# Substitutions in an antibody Fv against a DUF721 protein

The target is a bacterial DUF721 domain-containing protein.

Target sequence: MRRMTPAKRYSRRRLERFVAEIVSLAKDLCPEAEIRVKIPGYEELDAWVEVVVADEMVEEVSDRLHERTSQIFDEENYWIGVHVVERSLRQKPKEQSE

Starting Fv, numbered sequentially along each chain: VH: EVQLVQSGAEVKKPGESLKISCKGSGYSFADYFTSWVRQMPGKGLEWMGFILPEFGLINYAPSFQGQVTISADKSISTAYLQWSSLKASDTAMYYCARDEDTEEANYLDSWGQGTLVTVSS VL: DIQMTQSPSSLSASVGDRVTITCRASQSINNELAWYQQKPGKAPKLLIYAASKLQSGVPSRFSGSGSGTDFTLTISSLQPEDFATYYCQQQEYDPFTFGQGTKVEIK

Co-folded model of the target and the binder:
Amino acid sequence: MRRMTPAKRYSRRRLERFVAEIVSLAKDLCPEAEIRVKIPGYEELDAWVEVVVADEMVEEVSDRLHERTSQIFDEENYWIGVHVVERSLRQKPKEQSE
Amino acid sequence: EVQLVQSGAEVKKPGESLKISCKGSGYSFADYFTSWVRQMPGKGLEWMGFILPEFGLINYAPSFQGQVTISADKSISTAYLQWSSLKASDTAMYYCARDEDTEEANYLDSWGQGTLVTVSS
Amino acid sequence: DIQMTQSPSSLSASVGDRVTITCRASQSINNELAWYQQKPGKAPKLLIYAASKLQSGVPSRFSGSGSGTDFTLTISSLQPEDFATYYCQQQEYDPFTFGQGTKVEIK
Repeated sequence: MRRMTPAKRYSRRRLERFVAEIVSLAKDLCPEAEIRVKIPGYEELDAWVEVVVADEMVEEVSDRLHERTSQIFDEENYWIGVHVVERSLRQKPKEQSE
Repeated sequence: EVQLVQSGAEVKKPGESLKISCKGSGYSFADYFTSWVRQMPGKGLEWMGFILPEFGLINYAPSFQGQVTISADKSISTAYLQWSSLKASDTAMYYCARDEDTEEANYLDSWGQGTLVTVSS
Repeated sequence: DIQMTQSPSSLSASVGDRVTITCRASQSINNELAWYQQKPGKAPKLLIYAASKLQSGVPSRFSGSGSGTDFTLTISSLQPEDFATYYCQQQEYDPFTFGQGTKVEIK
């Protein structure tokens, strides 16, 4: 496991700015995207962003979001994890009581 | 040159609505936080909230949540502060300021001239 | 909310005096402190950011120091144009609170 680099001040406001950017990009690409955010993220991540999109949009949205989160990590050292999920895998049949 | 120019003074009655503006120029307006600051007569400065227009990020100080609306129009580089129903206690000077958010620090580096809002019966 | 307490609330001093204003945060804000000057009827003006960094165009007689909870603004030789109210502000934690202000009057 790579050692964390203590290079820059940590700011919750700056993290939120970057998370808002990722959410905005997802919505620009797929206006119907369903998004969930967790701060802090899982494990060593500063944030976790789950994006549910139409199945045909998954590859494009994933590629674009990961490109940007990689830049954010390289330039600012914030670890934002992104998980793009197919809507068909996410949706469950409505629960029926009987 | 960085400038923030605010709309003119307002005289209103309780219960009326109001929307005041802050136009930024000389910088990439949508890429910067814009904060609103209240100063009641003879009192100090109070941070009300900010907006980052590029990504639609808005935060309010708890005491102003639900009391005002902060918004922006990126196409005309303008931020807004809005009341749906003014109270006499809203009488104050309202400033907008460019709110720098750098790797090193945050600070209000350029201020508008202020908009005086007077609410009286 | 973080309380920012300035001392003194007001002071009178002569041109040429060394003036010191303090600002105390109710909890550590690291170096996320700015100082502003406000003259009557005017918008505030940024003097110092990151506790100690001088904003461009601000005279070098202004300086800031401190970190954590205790911060100081110093005017090394007070000038007539320094008659104003001075505010500190923290931006480490939302909401970004100001101190109550220190009014500096010239004798």

All structures and outcomes here are computed predictions, untested by experiment.

## Trial 1: VH F33Y and D99Y

Combining VH F33Y and D99Y probably impairs binding severely. VH F33 lies against target R13, and VH D99 forms a salt bridge with it. The tyrosines add bulk and remove a complementary charge. The variant cannot be placed reliably on the target, so its contacts are unknown. The starting design remains the running best.

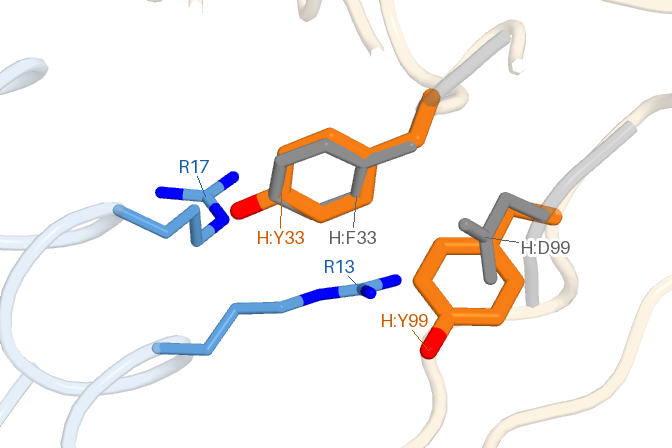
VH F33Y and D99Y overlaid on the earlier pose near target R13 and R17, with old side chains gray, new ones orange and target residues blue. These views use one predicted model apiece and draw its polar contacts as dashes; the discussion ignores those that don't recur across predictions.

## Trial 2: VH D99L, E104I and N106Q

The predicted outcome of VH D99L, E104I and N106Q is a large loss of binding. Originally, VH D99 and N106 meet target R13, while VH E104 makes a backbone hydrogen bond to target R9. No dependable pose emerges, but leucine cannot preserve the salt bridge at VH 99, a plausible cost.

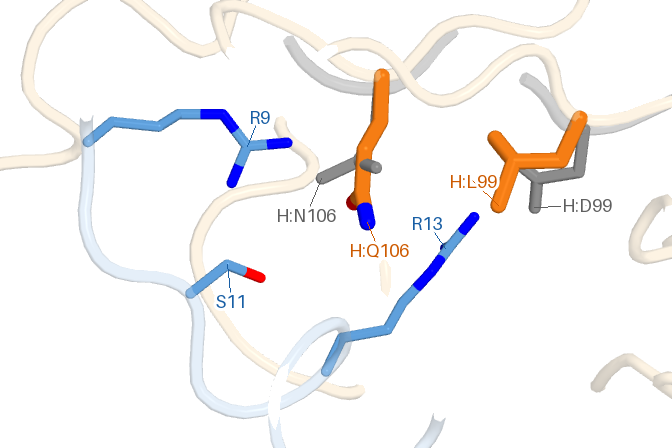
VH N106Q and D99L overlaid on the earlier pose near target R9, S11 and R13.

## Trial 3: VH L57Q and VL F96V

VH L57Q with VL F96V is flagged as probably much looser than the running best. VH L57 touches target A20, and VL F96 rests against target R13. The new contacts are uncertain; polar glutamine may suit alanine poorly, and the smaller valine may leave a gap.

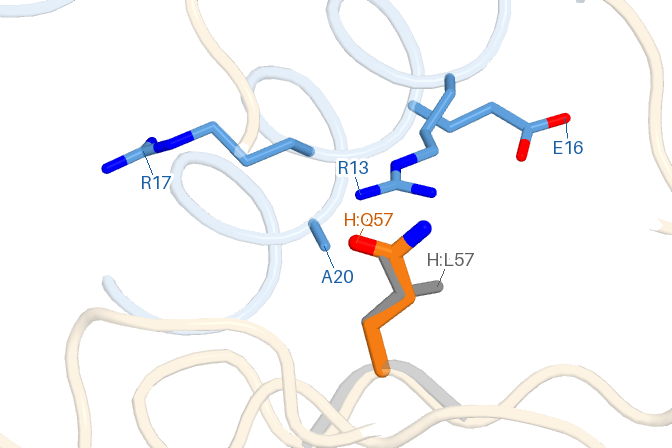
VH L57Q overlaid on the earlier pose near target E16, R17 and A20.

## Trial 4: VH E104W and A105W

With VH E104W and A105W, predicted affinity is greatly diminished versus the running best. In CDR-H3, VH E104 makes a backbone hydrogen bond to target R9, which VH A105 only grazes. Adjacent tryptophans may crowd this loop, although no reliable pose confirms it.

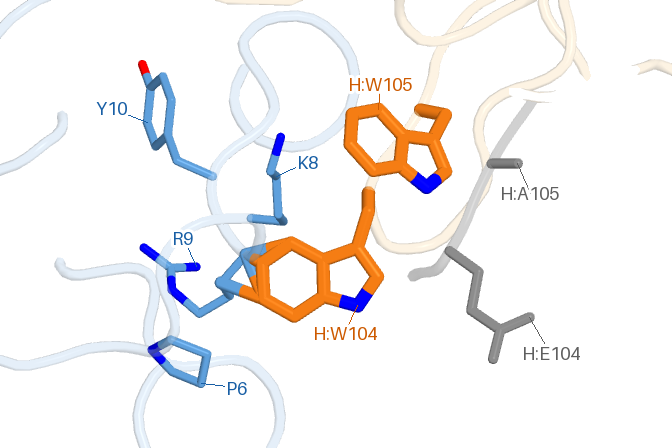
VH E104W and A105W near target K8, R9 and Y10.

## Trial 5: VH F33E and L57F

For the VH F33E and L57F variant, predicted affinity declines sharply. Glutamate offers target R13 an opposite charge but removes the ring it lies against, while phenylalanine adds bulk beside target A20. Either could be responsible, and the new arrangement is unresolved.

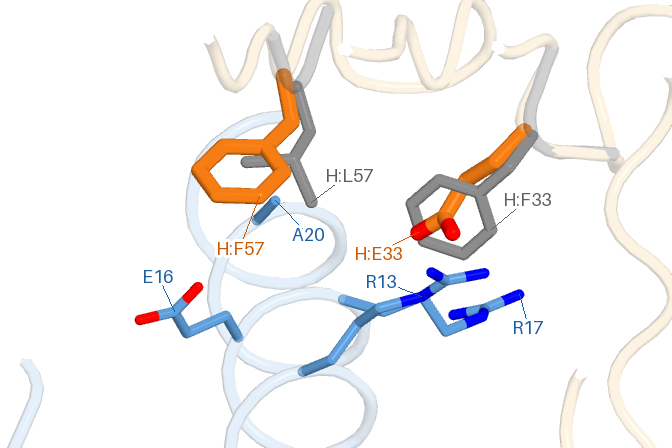
VH F33E and L57F overlaid on the earlier pose near target R13 and A20.

## Trial 6: VH F50D, D101R and N106Y

Introducing VH F50D, D101R and N106Y probably impairs binding severely. VH F50 and N106 sit against target R13, and VH D101 skims target R9, R13 and R14. The variant's placement is uncertain, but another arginine among these positive charges may be repelled.

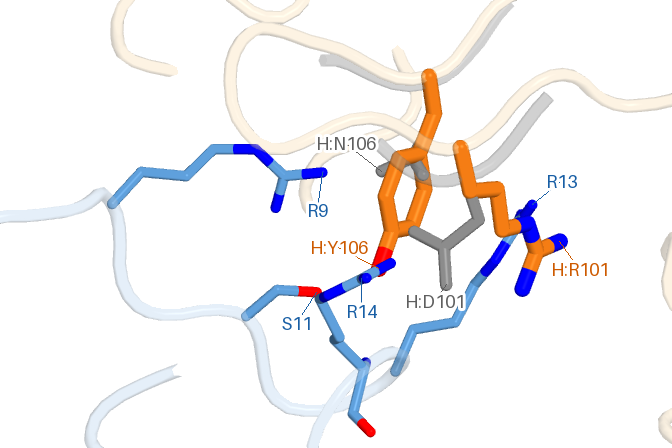
VH N106Y and D101R overlaid on the earlier pose near target R9, R13 and R14.

## Trial 7: VH F55R, VL E32W and VL Q91D

The computed outcome of VH F55R with VL E32W and Q91D is a large loss of binding. VH F55, in CDR-H2, covers target helix residues R17, A20, E21 and S24. VL E32 forms a salt bridge with target R9, and VL Q91 hydrogen-bonds to target R13. Disturbing all these sites may explain why no convincing pose remains.

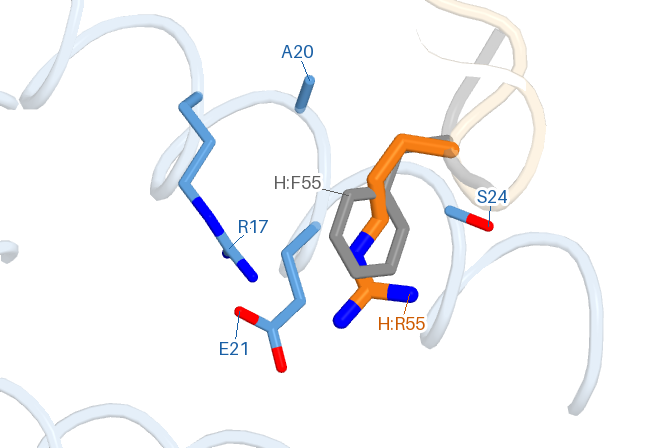
VH F55R overlaid on the earlier pose near target R17, A20, E21 and S24.

## Trial 8: VH D101V, T102V and A105Q

The VH D101V, T102V and A105Q variant is probably far looser than the running best. VH T102 makes a backbone hydrogen bond to target R9; the other two contact the target only lightly. Backbone bonds can survive substitution, so the old contacts offer no clear explanation, and the new ones are undetermined.

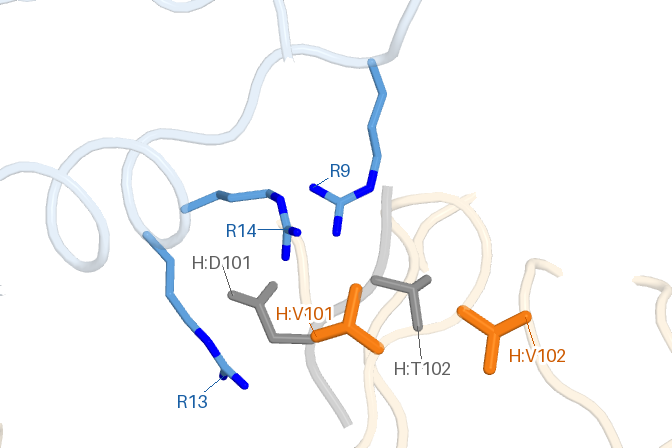
VH D101V and T102V overlaid on the earlier pose near target R9, R13 and R14.

## Trial 9: VH F55Q, E100D and N106E

With VH F55Q, E100D and N106E, modelled affinity falls far below the running best. VH F55 covers the target helix, VH N106 adjoins target R13, and VH E100 scarcely reaches that arginine. Losing the ring's broad nonpolar surface may matter, though no trustworthy pose shows this.

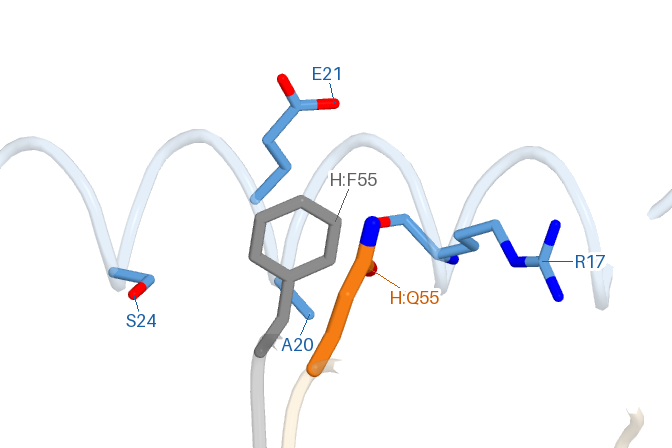
VH F55Q near target R17, A20, E21 and S24.

## Trial 10: VH F55D, VH E104I and VL E32D

For VH F55D and E104I with VL E32D, predicted affinity declines. VH E104 and VL E32 both engage target R9 beforehand. The new geometry is uncertain, but the shorter VL D32 may reach that arginine poorly, and VH D55 would put a charge beside nonpolar target A20.

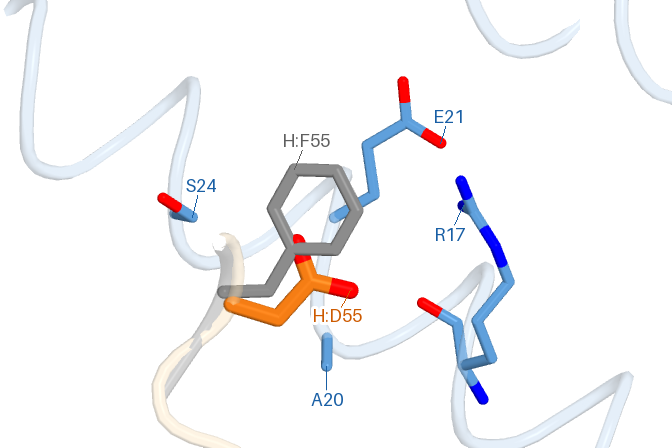
VH F55D overlaid on the earlier pose near target R17, A20, E21 and S24.

## Trial 11: VH F33G and F55N

Pairing VH F33G with F55N probably impairs binding severely. The original rings contact target R13 and the helical surface around target A20, respectively. Glycine and asparagine presumably cannot fill those spaces, and no credible complex results.

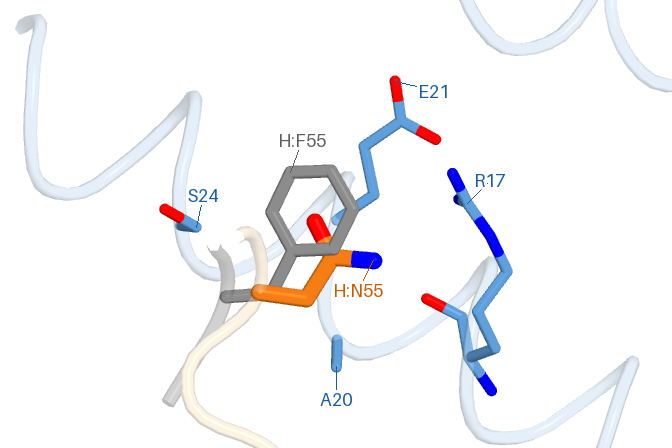
VH F55N overlaid on the earlier pose near target R17, A20, E21 and S24.

## Trial 12: VH F55D, D99L and E103D

The expected outcome of VH F55D, D99L and E103D is a large loss of binding. They remove the ring on the target helix, eliminate the charge paired with target R13, and shorten the acid paired with target K8. Their separate effects and the new contacts are unknown. The starting design is still the running best.

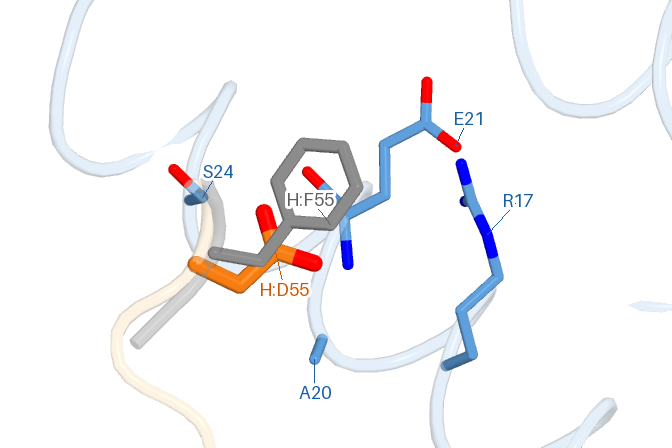
VH F55D overlaid on the earlier pose near target R17, A20, E21 and S24.

## Trial 13: VH E104I, VH N106T and VL F96Y

VH E104I and N106T with VL F96Y are flagged as probably binding tighter than the running best. VH I104 only brushes target R9, losing the earlier backbone hydrogen bond. VH T106 and VL Y96 lie against target R13 as their predecessors do, plausibly because one stays small and polar and the other aromatic.

These contacts do not explain the gain, and no single substitution can be credited. VH E104I also appears in trials 2 and 10, showing that a losing combination can contain a tolerated substitution. All three are carried forward.

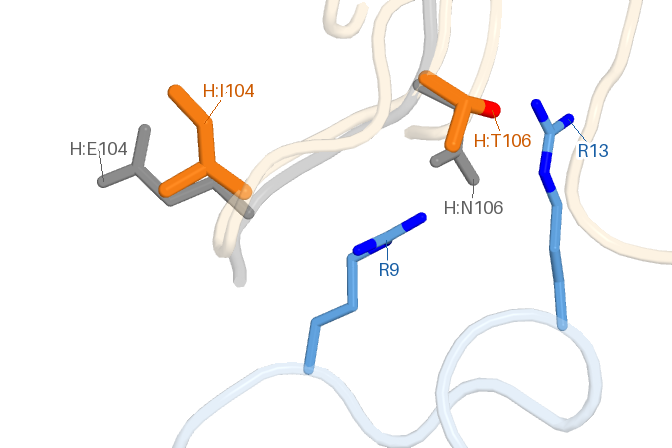
VH N106T and E104I near target R9 and R13.

## Trial 14: VH E100M and VL E92M

With VH E100M and VL E92M, predicted affinity is greatly improved over the running best. VH E100 has no persistent target contact, VL E92 just grazes target Y10, and neither methionine contacts the target consistently.

Elsewhere, VH E103 regains a backbone hydrogen bond to target R9 and settles against target E76, while VH T106 gains a hydrogen bond to target R9. VH F55 loses contact with target R17, and VH N59 loses a hydrogen bond to target E16. Replacing acids that lack a target salt bridge with flexible, neutral side chains may let the loops settle differently. Both substitutions join the running best.

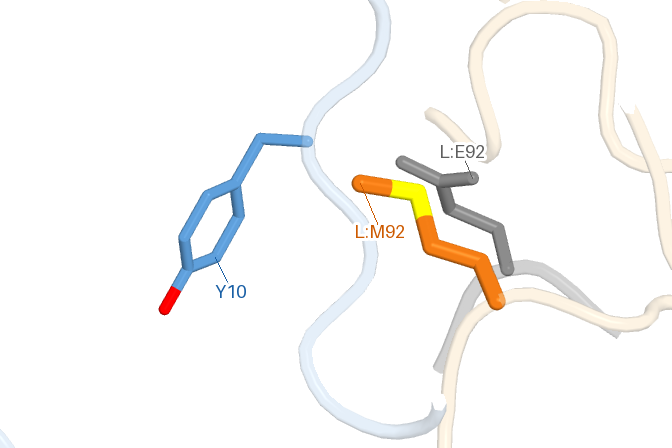
VL E92M near target Y10.

## Trial 15: VH F55N and A105W

For the VH F55N and A105W variant, computed affinity drops steeply. VH F55 covers target A20, E21 and S24, while VH A105 lightly touches target R9. Asparagine may cover too little and tryptophan demand too much room, though the pose is unresolved. The running best stands.

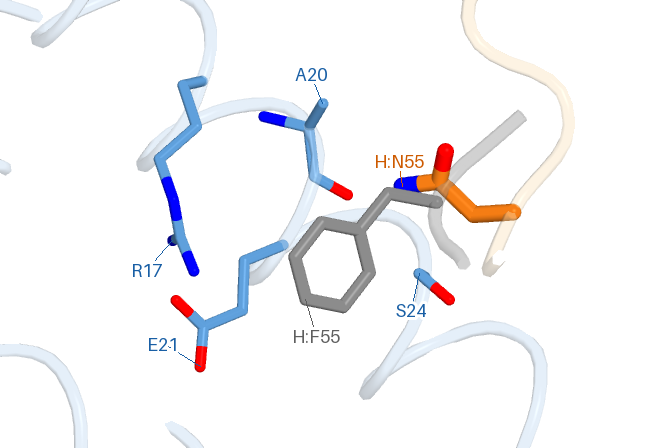
VH F55N overlaid on the earlier pose near target A20, E21 and S24.

## Trial 16: VH F33L, F50L and T102I

Combining VH F33L, F50L and T102I probably impairs binding severely. Both rings contact target R13, VH F33 also meets target R17, and VH T102 makes a backbone hydrogen bond to target R9. No reliable pose results. Leucine may be a poor replacement for a flat ring beside arginine, or isoleucine may disturb CDR-H3.

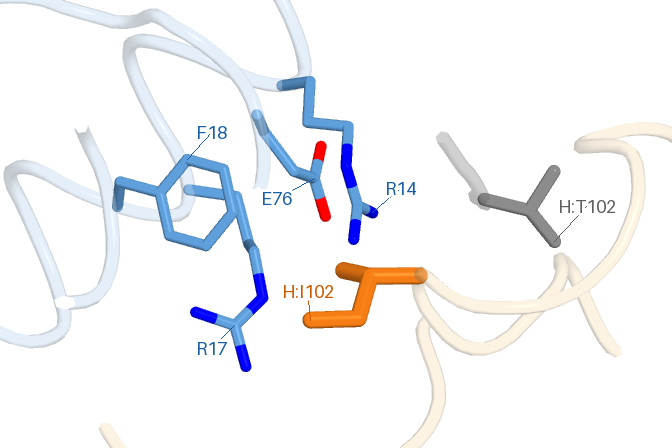
VH T102I overlaid on the earlier pose near target R14, R17, F18 and E76.

## The resulting design

The overall best comes from trial 14 and carries VH E100M, E104I and N106T with VL E92M and F96Y. It is predicted to bind far better than the start, with a confidently modelled interface.

Final sequence: VH: EVQLVQSGAEVKKPGESLKISCKGSGYSFADYFTSWVRQMPGKGLEWMGFILPEFGLINYAPSFQGQVTISADKSISTAYLQWSSLKASDTAMYYCARDMDTEIATYLDSWGQGTLVTVSS VL: DIQMTQSPSSLSASVGDRVTITCRASQSINNELAWYQQKPGKAPKLLIYAASKLQSGVPSRFSGSGSGTDFTLTISSLQPEDFATYYCQQQMYDPYTFGQGTKVEIK

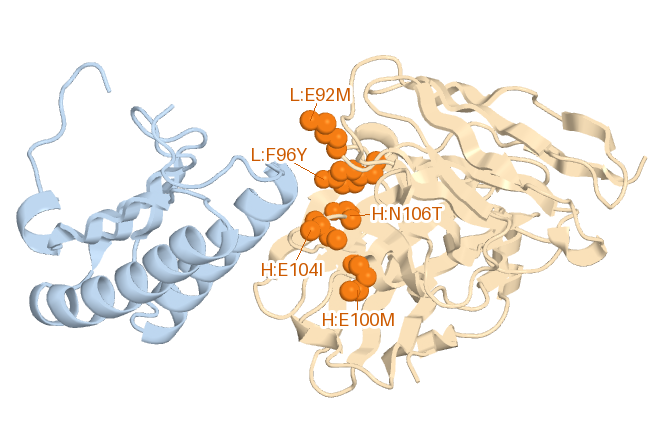
The final complex, with the target pale blue, the binder pale orange and substituted side chains as orange spheres.

## What this target wants

The predictions favor acids placed against the target's basic residues: VH D99 with target R13, VH D101 with target R14, VH E103 with target K8, and VL E32 with target R9. They also favor aromatic rings at VH 33 and 50 around target R13, and nonpolar VH F55 and L57 beside target A20. Small polar threonines at VH 102 and 106 complete the hydrogen bonding to target R9, the former through a backbone bond.

Negative charge is not favored everywhere: the best design has hydrophobic residues at VH 100, VH 104 and VL 92, where direct contact is minimal. The predictions discourage removing the VH interface rings, breaking salt bridges or putting tryptophan at VH 105. Because every trial combines substitutions, each preference for an individual position remains an inference.